# Minibinder variants against Trichuris phospholipase A2

The target was phospholipase A2 from Trichuris, possibly a single domain of it.

Target sequence: MRSLIKFSMVSFLLAQLCRGVPRVQFLKSTLNSAITCATNRTLDSFDGHGCWCKEKGQTGEPVDEIDNCCKYHEISINKLLNSSYCNSFQSFAFPYSVLCSKSKDGNKPICQTDFGNTCARYLCAYDVWLASCLKKYLNTLPPGFKAPCLHKANDEW

Starting binder: QDEDAFEDQQENPDQFMEQLEELFEKAEKQGNDEKFDAAFQVFLFEFLDNGEGVDVEELVDKFFQ

Co-folded model of the target and the binder:
């Protein structure tokens, strides 16, 4: 009787802890690994750039090539997270990891996913694509510069 | 400033997305996850290094013969 009660409480507590894990935090950790590998800069160094390199309020025309990388990534991730591939909690709890491969052509992030985890493969592919896109245009920005998102007045309503 | 180059660079995102979906759809039907992963890794390296796209049918045939 008492053992069954304790076992039930432990199982319930573990379920509550798993529910509380934010999806965004897992996605940002693995995304940061891909971006850092490819660009030698952190995800946070791009955060707040333009209209699309941010978590909320993404809208409008991108202000430059870096912002456009972020736009396509955001659209792709939103489409994926609303798909049948990513409806499992397991897909969000253990998405993927990154091995940073050094080569003569630069550092390349390599996707490491569990077999059968199609959601994690898509996530990593889109994250690695973003890292490559950011690397391609990295020299178009002064170090530390973040462009503002300029909205038309009628968009502020 | 290089506004025309900006627009020319945007064509690659659509091709990447379409070919990735094509690869995953065809490779998943084969039912061999080790070969799926191998094809996936080759696709990523070739697409990101090449920039012109990948022959997904040829890639699937190579790994799933």
């Amino acid at each position: 009787m008492r053992s069954l009660i304790k076992f039930s409480m432990v199982s319930f507590l573990l379920a509550q802890l798993c529910r509380g894990v934010p999806r965004v935090q897992f996605l940002k950790s693995t995304l940061n690994s891909a971006i850092t590998c490819a660009t030698n800069r952190t995800l946070d160094s791009f955060d707040g750039h333009g209209c699309w390199c941010k978590e909320k309020g993404q809208t409008g025309e991108p202000v430059d090539e870096i912002d456009n990388c972020c736009k396509y990534h955001e659209i792709s991730i939103n489409k994926l997270l609303n798909s049948s591939y990513c409806n499992s909690f397991q897909s969000f709890a253990f998405p993927y990891s990154v091995l940073c491969s050094k080569s003569k052509d630069g550092n390349k992030p390599i996707c490491q996913t569990d077999f059968g985890n199609t959601c994690a493969r898509y996530l990593c592919a889109y994250d690695v694509w973003l890292a490559s896109c950011l690397k391609k245009y990295l020299n178009t920005l002064p170090p530390g510069f973040k462009a503002p998102c300029l909205h038309k007045a009628n968009d502020e309503w | 400033q290089d506004e025309d180059a900006f627009e020319d660079q945007q064509e690659n995102p659509d091709q990447f997305m379409e070919q990735l979906e094509e690869l995953f759809e065809k490779a998943e039907k084969q039912g061999n996850d080790e070969k799926f992963d191998a094809a996936f890794q080759v696709f990523l390296f070739e697409f990101l290094d090449n920039g012109e796209g990948v022959d997904v049918e040829e890639l699937v045939d190579k790994f799933f013969q």

All structures and binding changes here were computed, and none was measured at the bench.

## p.Gln9Ile

Gln9, in the binder's first helix, had no steady target contact. Swapping it for isoleucine was predicted to weaken binding, so the starting design remained the incumbent. Ile9 only grazed target Lys136, and the contacts did not explain the loss.

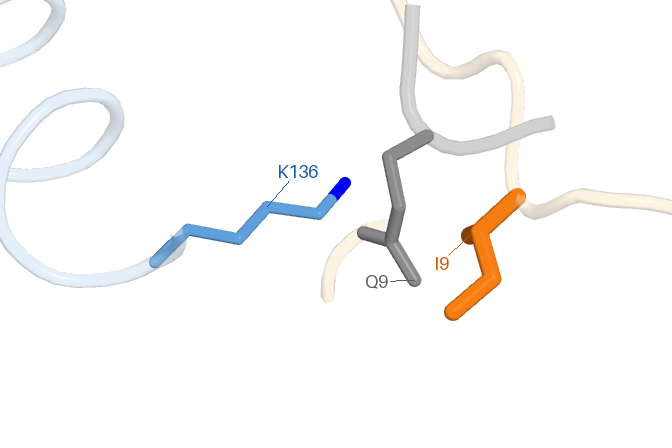
p.Gln9Ile near target Lys136, with the old binder overlaid on the new pose (old side chain gray, new orange, target residues blue). Dashes in these pictures mark polar contacts in a single prediction; the discussion ignores those that don't recur across predictions.

## p.Glu28Arg

Binder Glu28, in helix 1, hydrogen-bonded to target Thr118. With arginine there, computed binding fell sharply. No reliable pose emerged; the reversed charge may have been unwelcome near target Arg121.

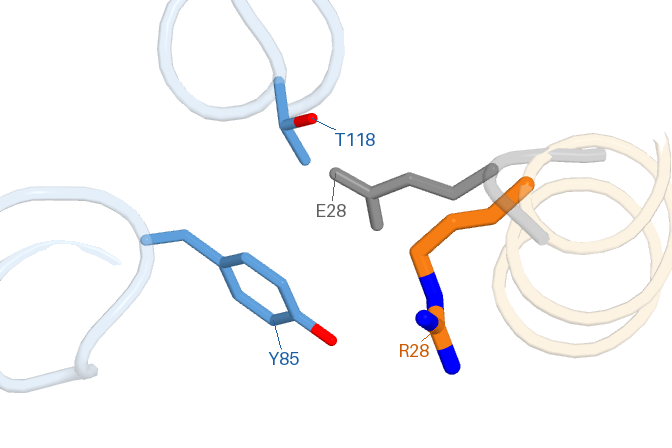
p.Glu28Arg with target Tyr85 and Thr118.

## p.Gln41Asp

From helix 2, binder Gln41 hydrogen-bonded to the backbone of target Cys111. The aspartate variant was predicted to bind far worse. Its placement was uncertain, but aspartate lacks glutamine's hydrogen-donating amide, which the target strand may need.

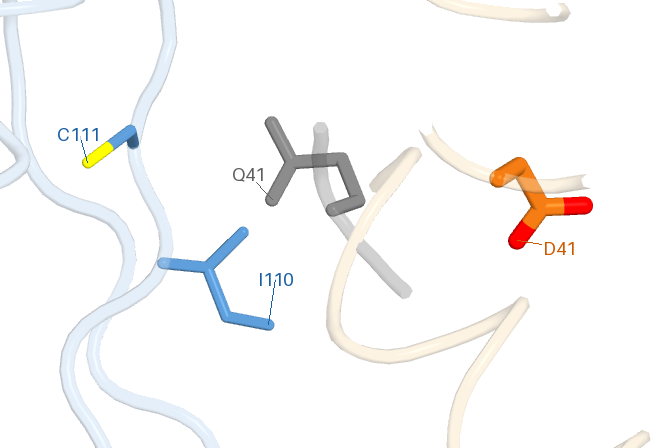
p.Gln41Asp overlaid on the earlier pose, with target Ile110 and Cys111.

## p.Leu20Phe

Binder Leu20, in helix 1, nestled against target Tyr122, Ala125 and Tyr126. Phenylalanine was predicted to destabilize the complex greatly. The model found no convincing arrangement, suggesting that this patch needed leucine's shape as well as its hydrophobicity.

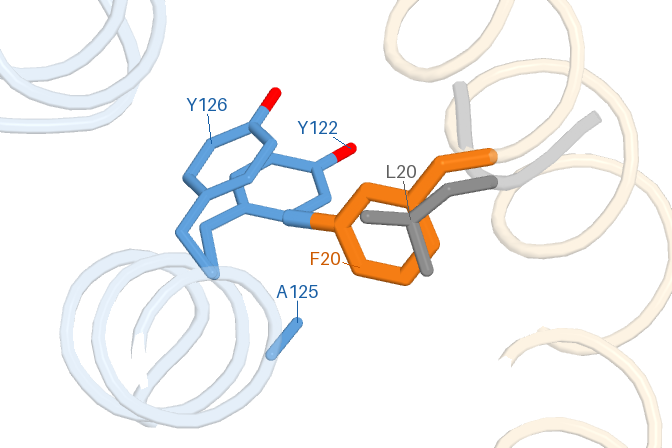
p.Leu20Phe with target Tyr122, Ala125 and Tyr126.

## p.Phe16Tyr and p.Asp37Glu

Binder Phe16 lay against target Ala125, Tyr126 and Trp129, while Asp37 in helix 2 formed a salt bridge with target Arg121. Conservative as both swaps were, predicted binding was much weaker. No pose could be trusted. Either a buried hydroxyl or a longer acid could have been responsible.

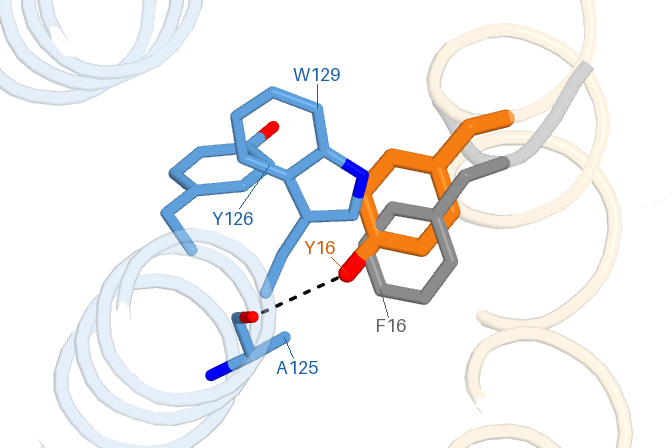
p.Phe16Tyr with target Ala125, Tyr126 and Trp129.

## p.Leu20Tyr, p.Asp33Trp and p.Asp37Gln

This variant replaced binder Leu20 and both acids paired with target Arg121. One of these, Asp33 in helix 2, also touched target Phe115 and hydrogen-bonded to the Gly116 backbone. Computed binding went down steeply, and the pose was unresolved. Crowding at position 20 and the removal of both charges were plausible causes.

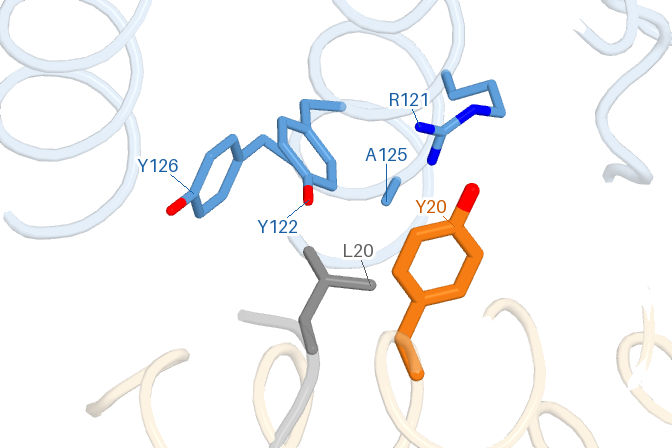
p.Leu20Tyr with target Arg121, Tyr122, Ala125 and Tyr126.

## p.Asp14Glu, p.Phe16Asp and p.Phe24Asn

In helix 1, binder Asp14 brushed target Tyr72, Phe16 met the patch around Trp129, and Phe24 rested on target Thr118, Arg121 and Tyr122. The three swaps were predicted to destabilize the complex severely. No dependable structure resulted, probably because two large nonpolar contacts gave way to small polar groups.

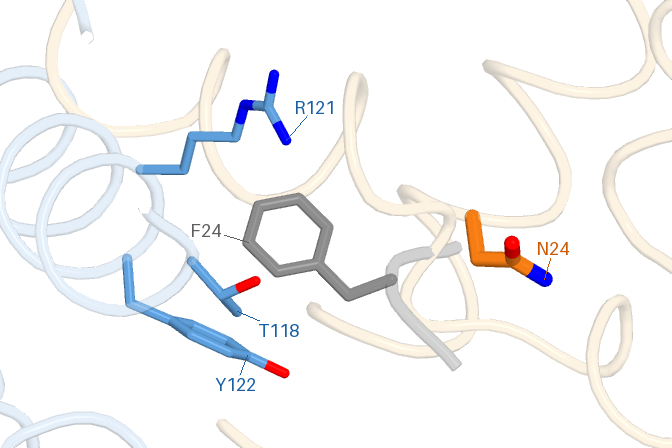
p.Phe24Asn overlaid on the earlier pose, with target Thr118, Arg121 and Tyr122.

## p.Met17Leu and p.Phe45Val

Binder Met17, in helix 1, touched target Ser76 and Tyr126, and Phe45, in helix 2, covered target Lys108 and Ile110. The variant was predicted to bind much worse. Leu17 kept only Tyr126, and Val45 had no lasting contact. The shorter side chains apparently gave up more than a new salt bridge, from binder Glu11 to target Lys136, could repay.

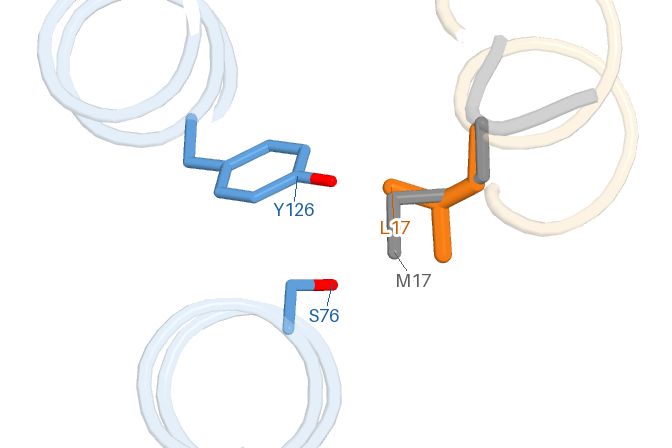
p.Met17Leu with target Ser76 and Tyr126.

## p.Gln10Ile, p.Leu20Gln and p.Gln41Glu

Binder Gln10 skimmed target Asn68, Tyr72 and Tyr137, Leu20 sat by target Ala125, and Gln41 bonded to the target's Cys111 backbone. Predicted binding was far weaker after these swaps, with no credible pose. A polar group at 20 or the loss of a hydrogen donor at 41 might have accounted for it.

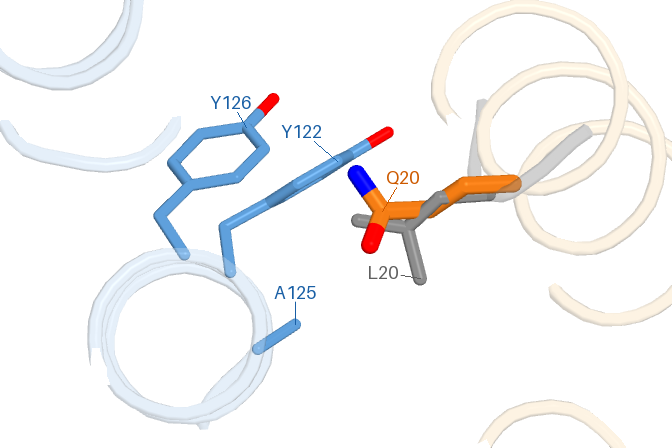
p.Leu20Gln overlaid on the earlier pose, with target Tyr122, Ala125 and Tyr126.

## p.Leu48His

Binder Leu48, in helix 2, leaned on target Val128, Trp129 and Ser132. Histidine sent computed binding far down. The model could not place the binder with confidence; a polar ring probably suited this largely nonpolar surface poorly.

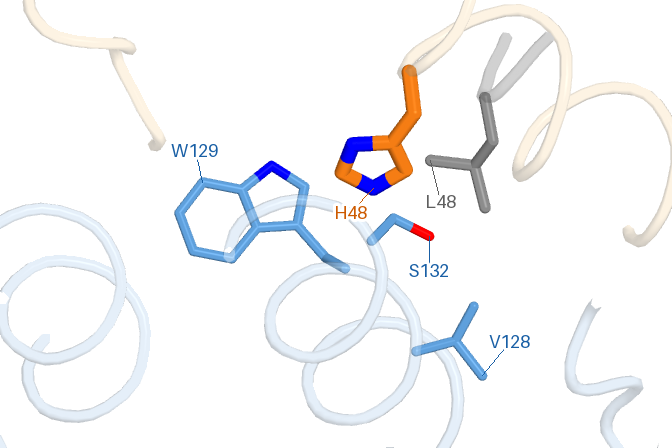
p.Leu48His with target Val128, Trp129 and Ser132.

## p.Phe24Ile and p.Asp37Ala

Binder Phe24 and Asp37 both engaged target Arg121, one by packing and the other by charge. Replacing them was predicted to destabilize the complex heavily. The pose was uncertain, perhaps because the arginine had lost an aromatic neighbor and a counter-charge together.

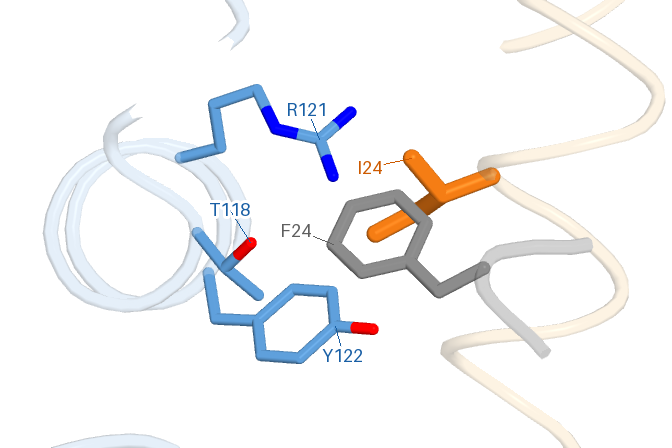
p.Phe24Ile with target Thr118, Arg121 and Tyr122.

## p.Met17Leu, p.Phe24Thr and p.Phe40Gly

These swaps replaced binder Met17, beside target Tyr126; Phe24, beside Tyr122; and Phe40, which reached from helix 2 to target Cys111, Arg121 and Ala125. Computed binding dropped drastically, and no firm pose appeared. Removing two rings probably hollowed out the interface, and glycine may also have loosened the helix.

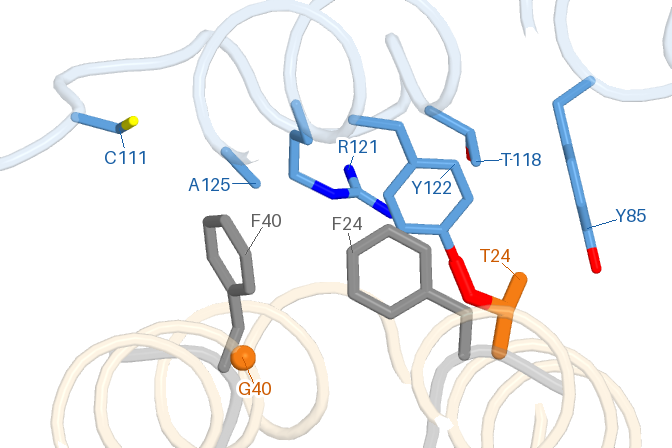
p.Phe24Thr and p.Phe40Gly with target Tyr85, Cys111, Thr118, Arg121, Tyr122 and Ala125.

## p.Met17Leu, p.Glu21Trp and p.Glu28Arg

Along helix 1, binder Met17 met target Ser76 and Tyr126, Glu21 lay against Tyr122, and Glu28 bonded to Thr118. This variant was predicted to bind far worse and had no trustworthy pose. p.Glu28Arg had done likewise alone, so little could be learned about the other two swaps.

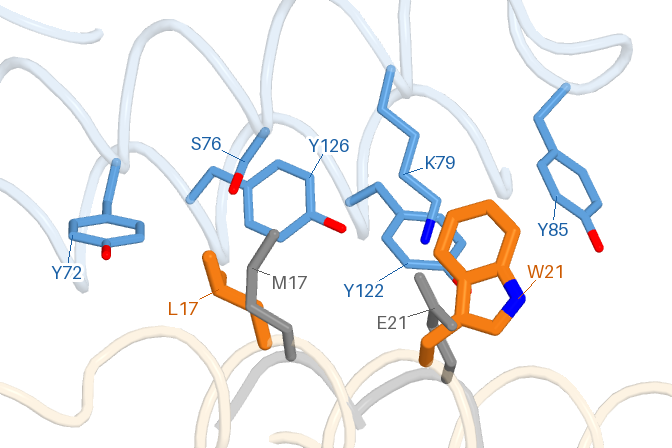
p.Met17Leu and p.Glu21Trp with target Tyr72, Ser76, Lys79, Tyr85, Tyr122 and Tyr126.

## p.Phe24Arg

Here only binder Phe24, lying across target Thr118, Arg121 and Tyr122, was replaced. Predicted binding was much weaker, and the arrangement was unreliable. Arginine may have repelled Arg121, but every swap at 24 had removed the aromatic ring, a possible common cause.

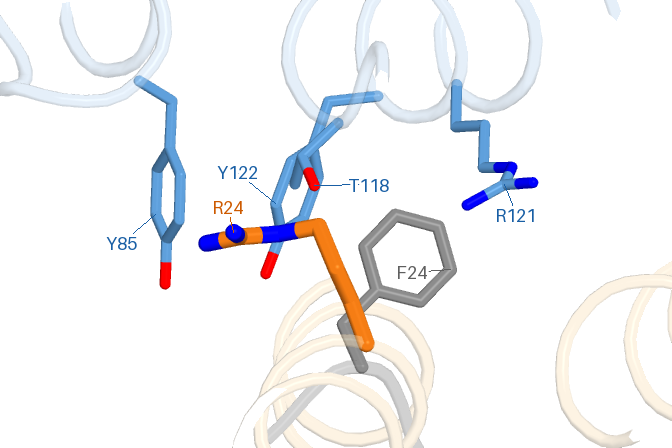
p.Phe24Arg overlaid on the earlier pose, with target Tyr85, Thr118, Arg121 and Tyr122.

## p.Gln9Glu, p.Phe16Tyr and p.Asp33Asn

Binder Gln9 had no regular partner, Phe16 adjoined target Trp129, and Asp33 paired with target Arg121. The swaps were predicted to destabilize the complex greatly, leaving no clear pose. Both variants carrying Tyr16 had now fared poorly, though neutralizing position 33 could also have mattered.

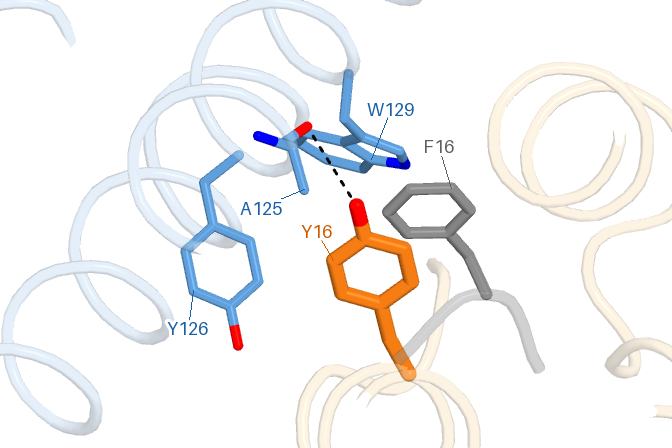
p.Phe16Tyr with target Ala125, Tyr126 and Trp129.

## p.Asp2Pro, p.Ala27Leu and p.Asp33Glu

Binder Asp2 lightly touched target Glu65, Ala27 had no steady contact, and Asp33 engaged target Phe115, Gly116 and Arg121. Computed binding went up, and this variant became the incumbent. Glu33 kept all those interactions, binder Gln41 gained contact with target Ile110, and neither Pro2 nor Leu27 held a target partner. The longer acid may have fitted better, or losing Asp2 may have eased repulsion from Glu65, but neither was tested alone.

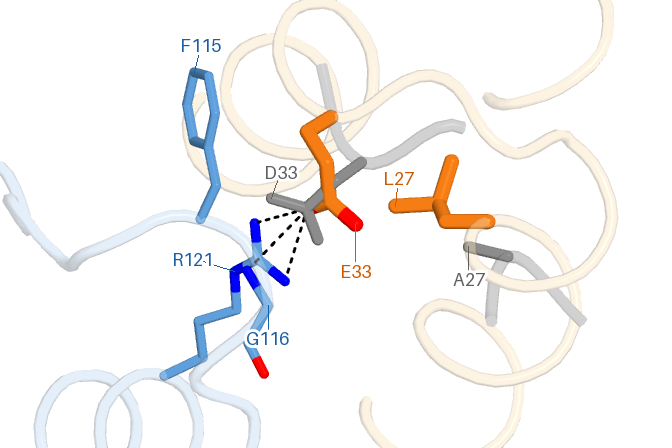
p.Asp33Glu and p.Ala27Leu with target Phe115, Gly116 and Arg121.

## p.Pro13Gln

In the new incumbent, Pro13 of helix 1 sat against target Tyr72 and Trp129. Glutamine was predicted to stabilize the complex and was carried forward.

Gln13 kept both contacts and added a hydrogen bond to target Ser76. Binder Phe6 now reached target Asp64 and Glu65, and Gln9 hydrogen-bonded to Asn68. Contacts from binder Met17 to target Lys79 and binder Asp37 to target Phe115 disappeared. Proline lacks the backbone hydrogen a helix needs, so removing it probably helped the start of helix 1 settle against the target.

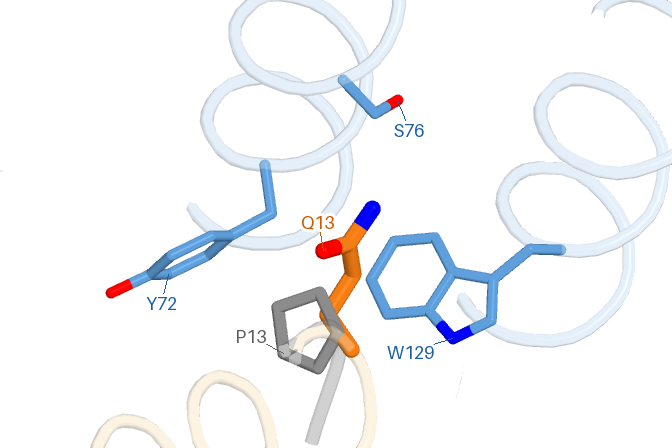
p.Pro13Gln with target Tyr72, Ser76 and Trp129.

## p.Asp8Gln and p.Gln10Lys

Binder Asp8 had no stable target contact, while Gln10 now touched and hydrogen-bonded to target Tyr72. Predicted binding was stronger with both swaps, making this the incumbent.

Lys10 stayed against Tyr72 without the hydrogen bond, and Gln8 remained free. The backbone of binder Phe6 gained a hydrogen bond to target Asn68, and Gln9 reached Cys133, while binder Glu28 lost its bond to target Thr118. Less negative charge near target Asp64 and Glu65 may have helped, though neither swap could be credited alone.

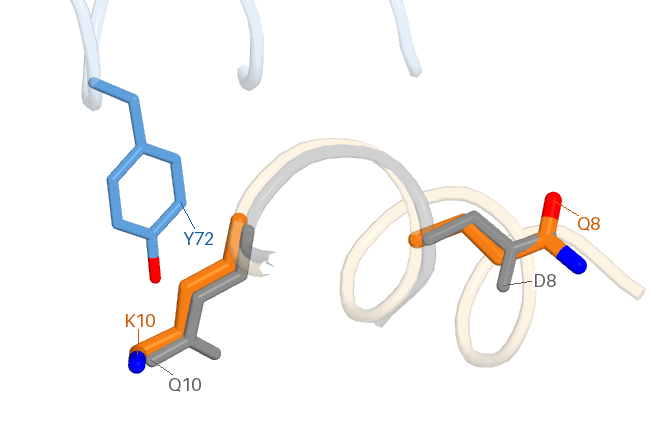
p.Gln10Lys and p.Asp8Gln with target Tyr72.

## p.Pro2Asn and p.Gln9Ile

Binder Pro2 just reached target Glu65. Gln9 by now hydrogen-bonded to target Asn68 and the Glu65 backbone, and touched Cys133 and Tyr137. Computed binding was essentially unchanged, so the incumbent stayed.

Asn2 also only brushed Glu65, and binder Ala5 gained contact with it. Ile9 fitted against target Glu65, Asn68, Cys69, Trp129, Cys133 and Tyr137. Wider packing seemingly offset the lost hydrogen bonds, whereas in the starting design the same swap had found almost nothing to touch.

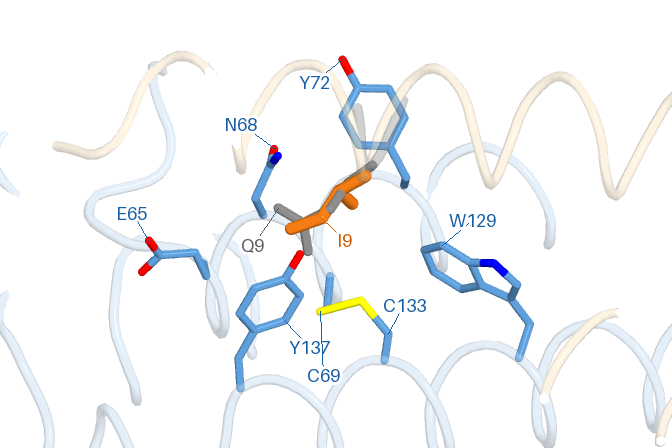
p.Gln9Ile with target Glu65, Asn68, Cys69, Tyr72, Trp129, Cys133 and Tyr137.

## The overall best design

The best design carried p.Asp2Pro, p.Asp8Gln, p.Gln10Lys, p.Pro13Gln, p.Ala27Leu and p.Asp33Glu. It was predicted to bind far better than the start, with a confidently modelled interface.

Final sequence: QPEDAFEQQKENQDQFMEQLEELFEKLEKQGNEEKFDAAFQVFLFEFLDNGEGVDVEELVDKFFQ

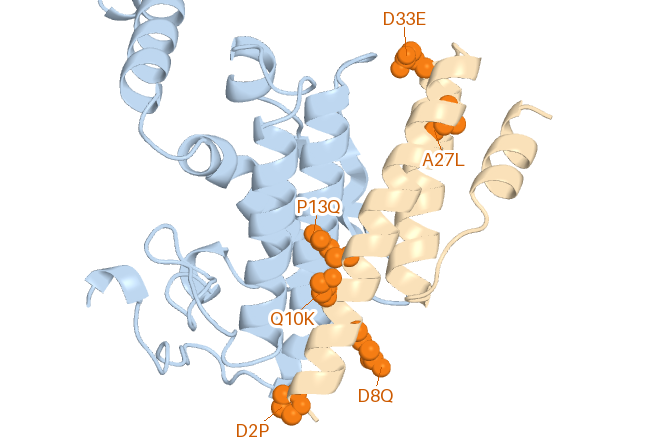
The final complex, with the target pale blue, the binder pale orange and side chains that differ from the start as orange spheres.

## What this target wants from a binder

The predictions favored a nonpolar core of binder Phe16, Met17, Leu20, Phe24, Phe40, Leu44 and Leu48 over the target helix running from Arg121 to Ser132. They favored acids at binder positions 33 and 37 facing target Arg121, and a hydrogen-donating Gln41 against the Pro109 and Cys111 backbone. Binder Phe45 and Asp49 met target Lys108.

Near the binder's N-terminus, they favored glutamine over proline at 13, between target Tyr72, Ser76 and Trp129. With that in place, binder Phe6 and Gln9 engaged the target around Glu65 and Asn68, and isoleucine appeared tolerable at 9.

The swaps to avoid, by these predictions, were an aromatic ring at 20, arginine at 24 or 28, aspartate at 41 and histidine at 48. Shrinking the core, making it polar or neutralizing the acids beside Arg121 also looked unfavorable, although much of that evidence came from combined swaps.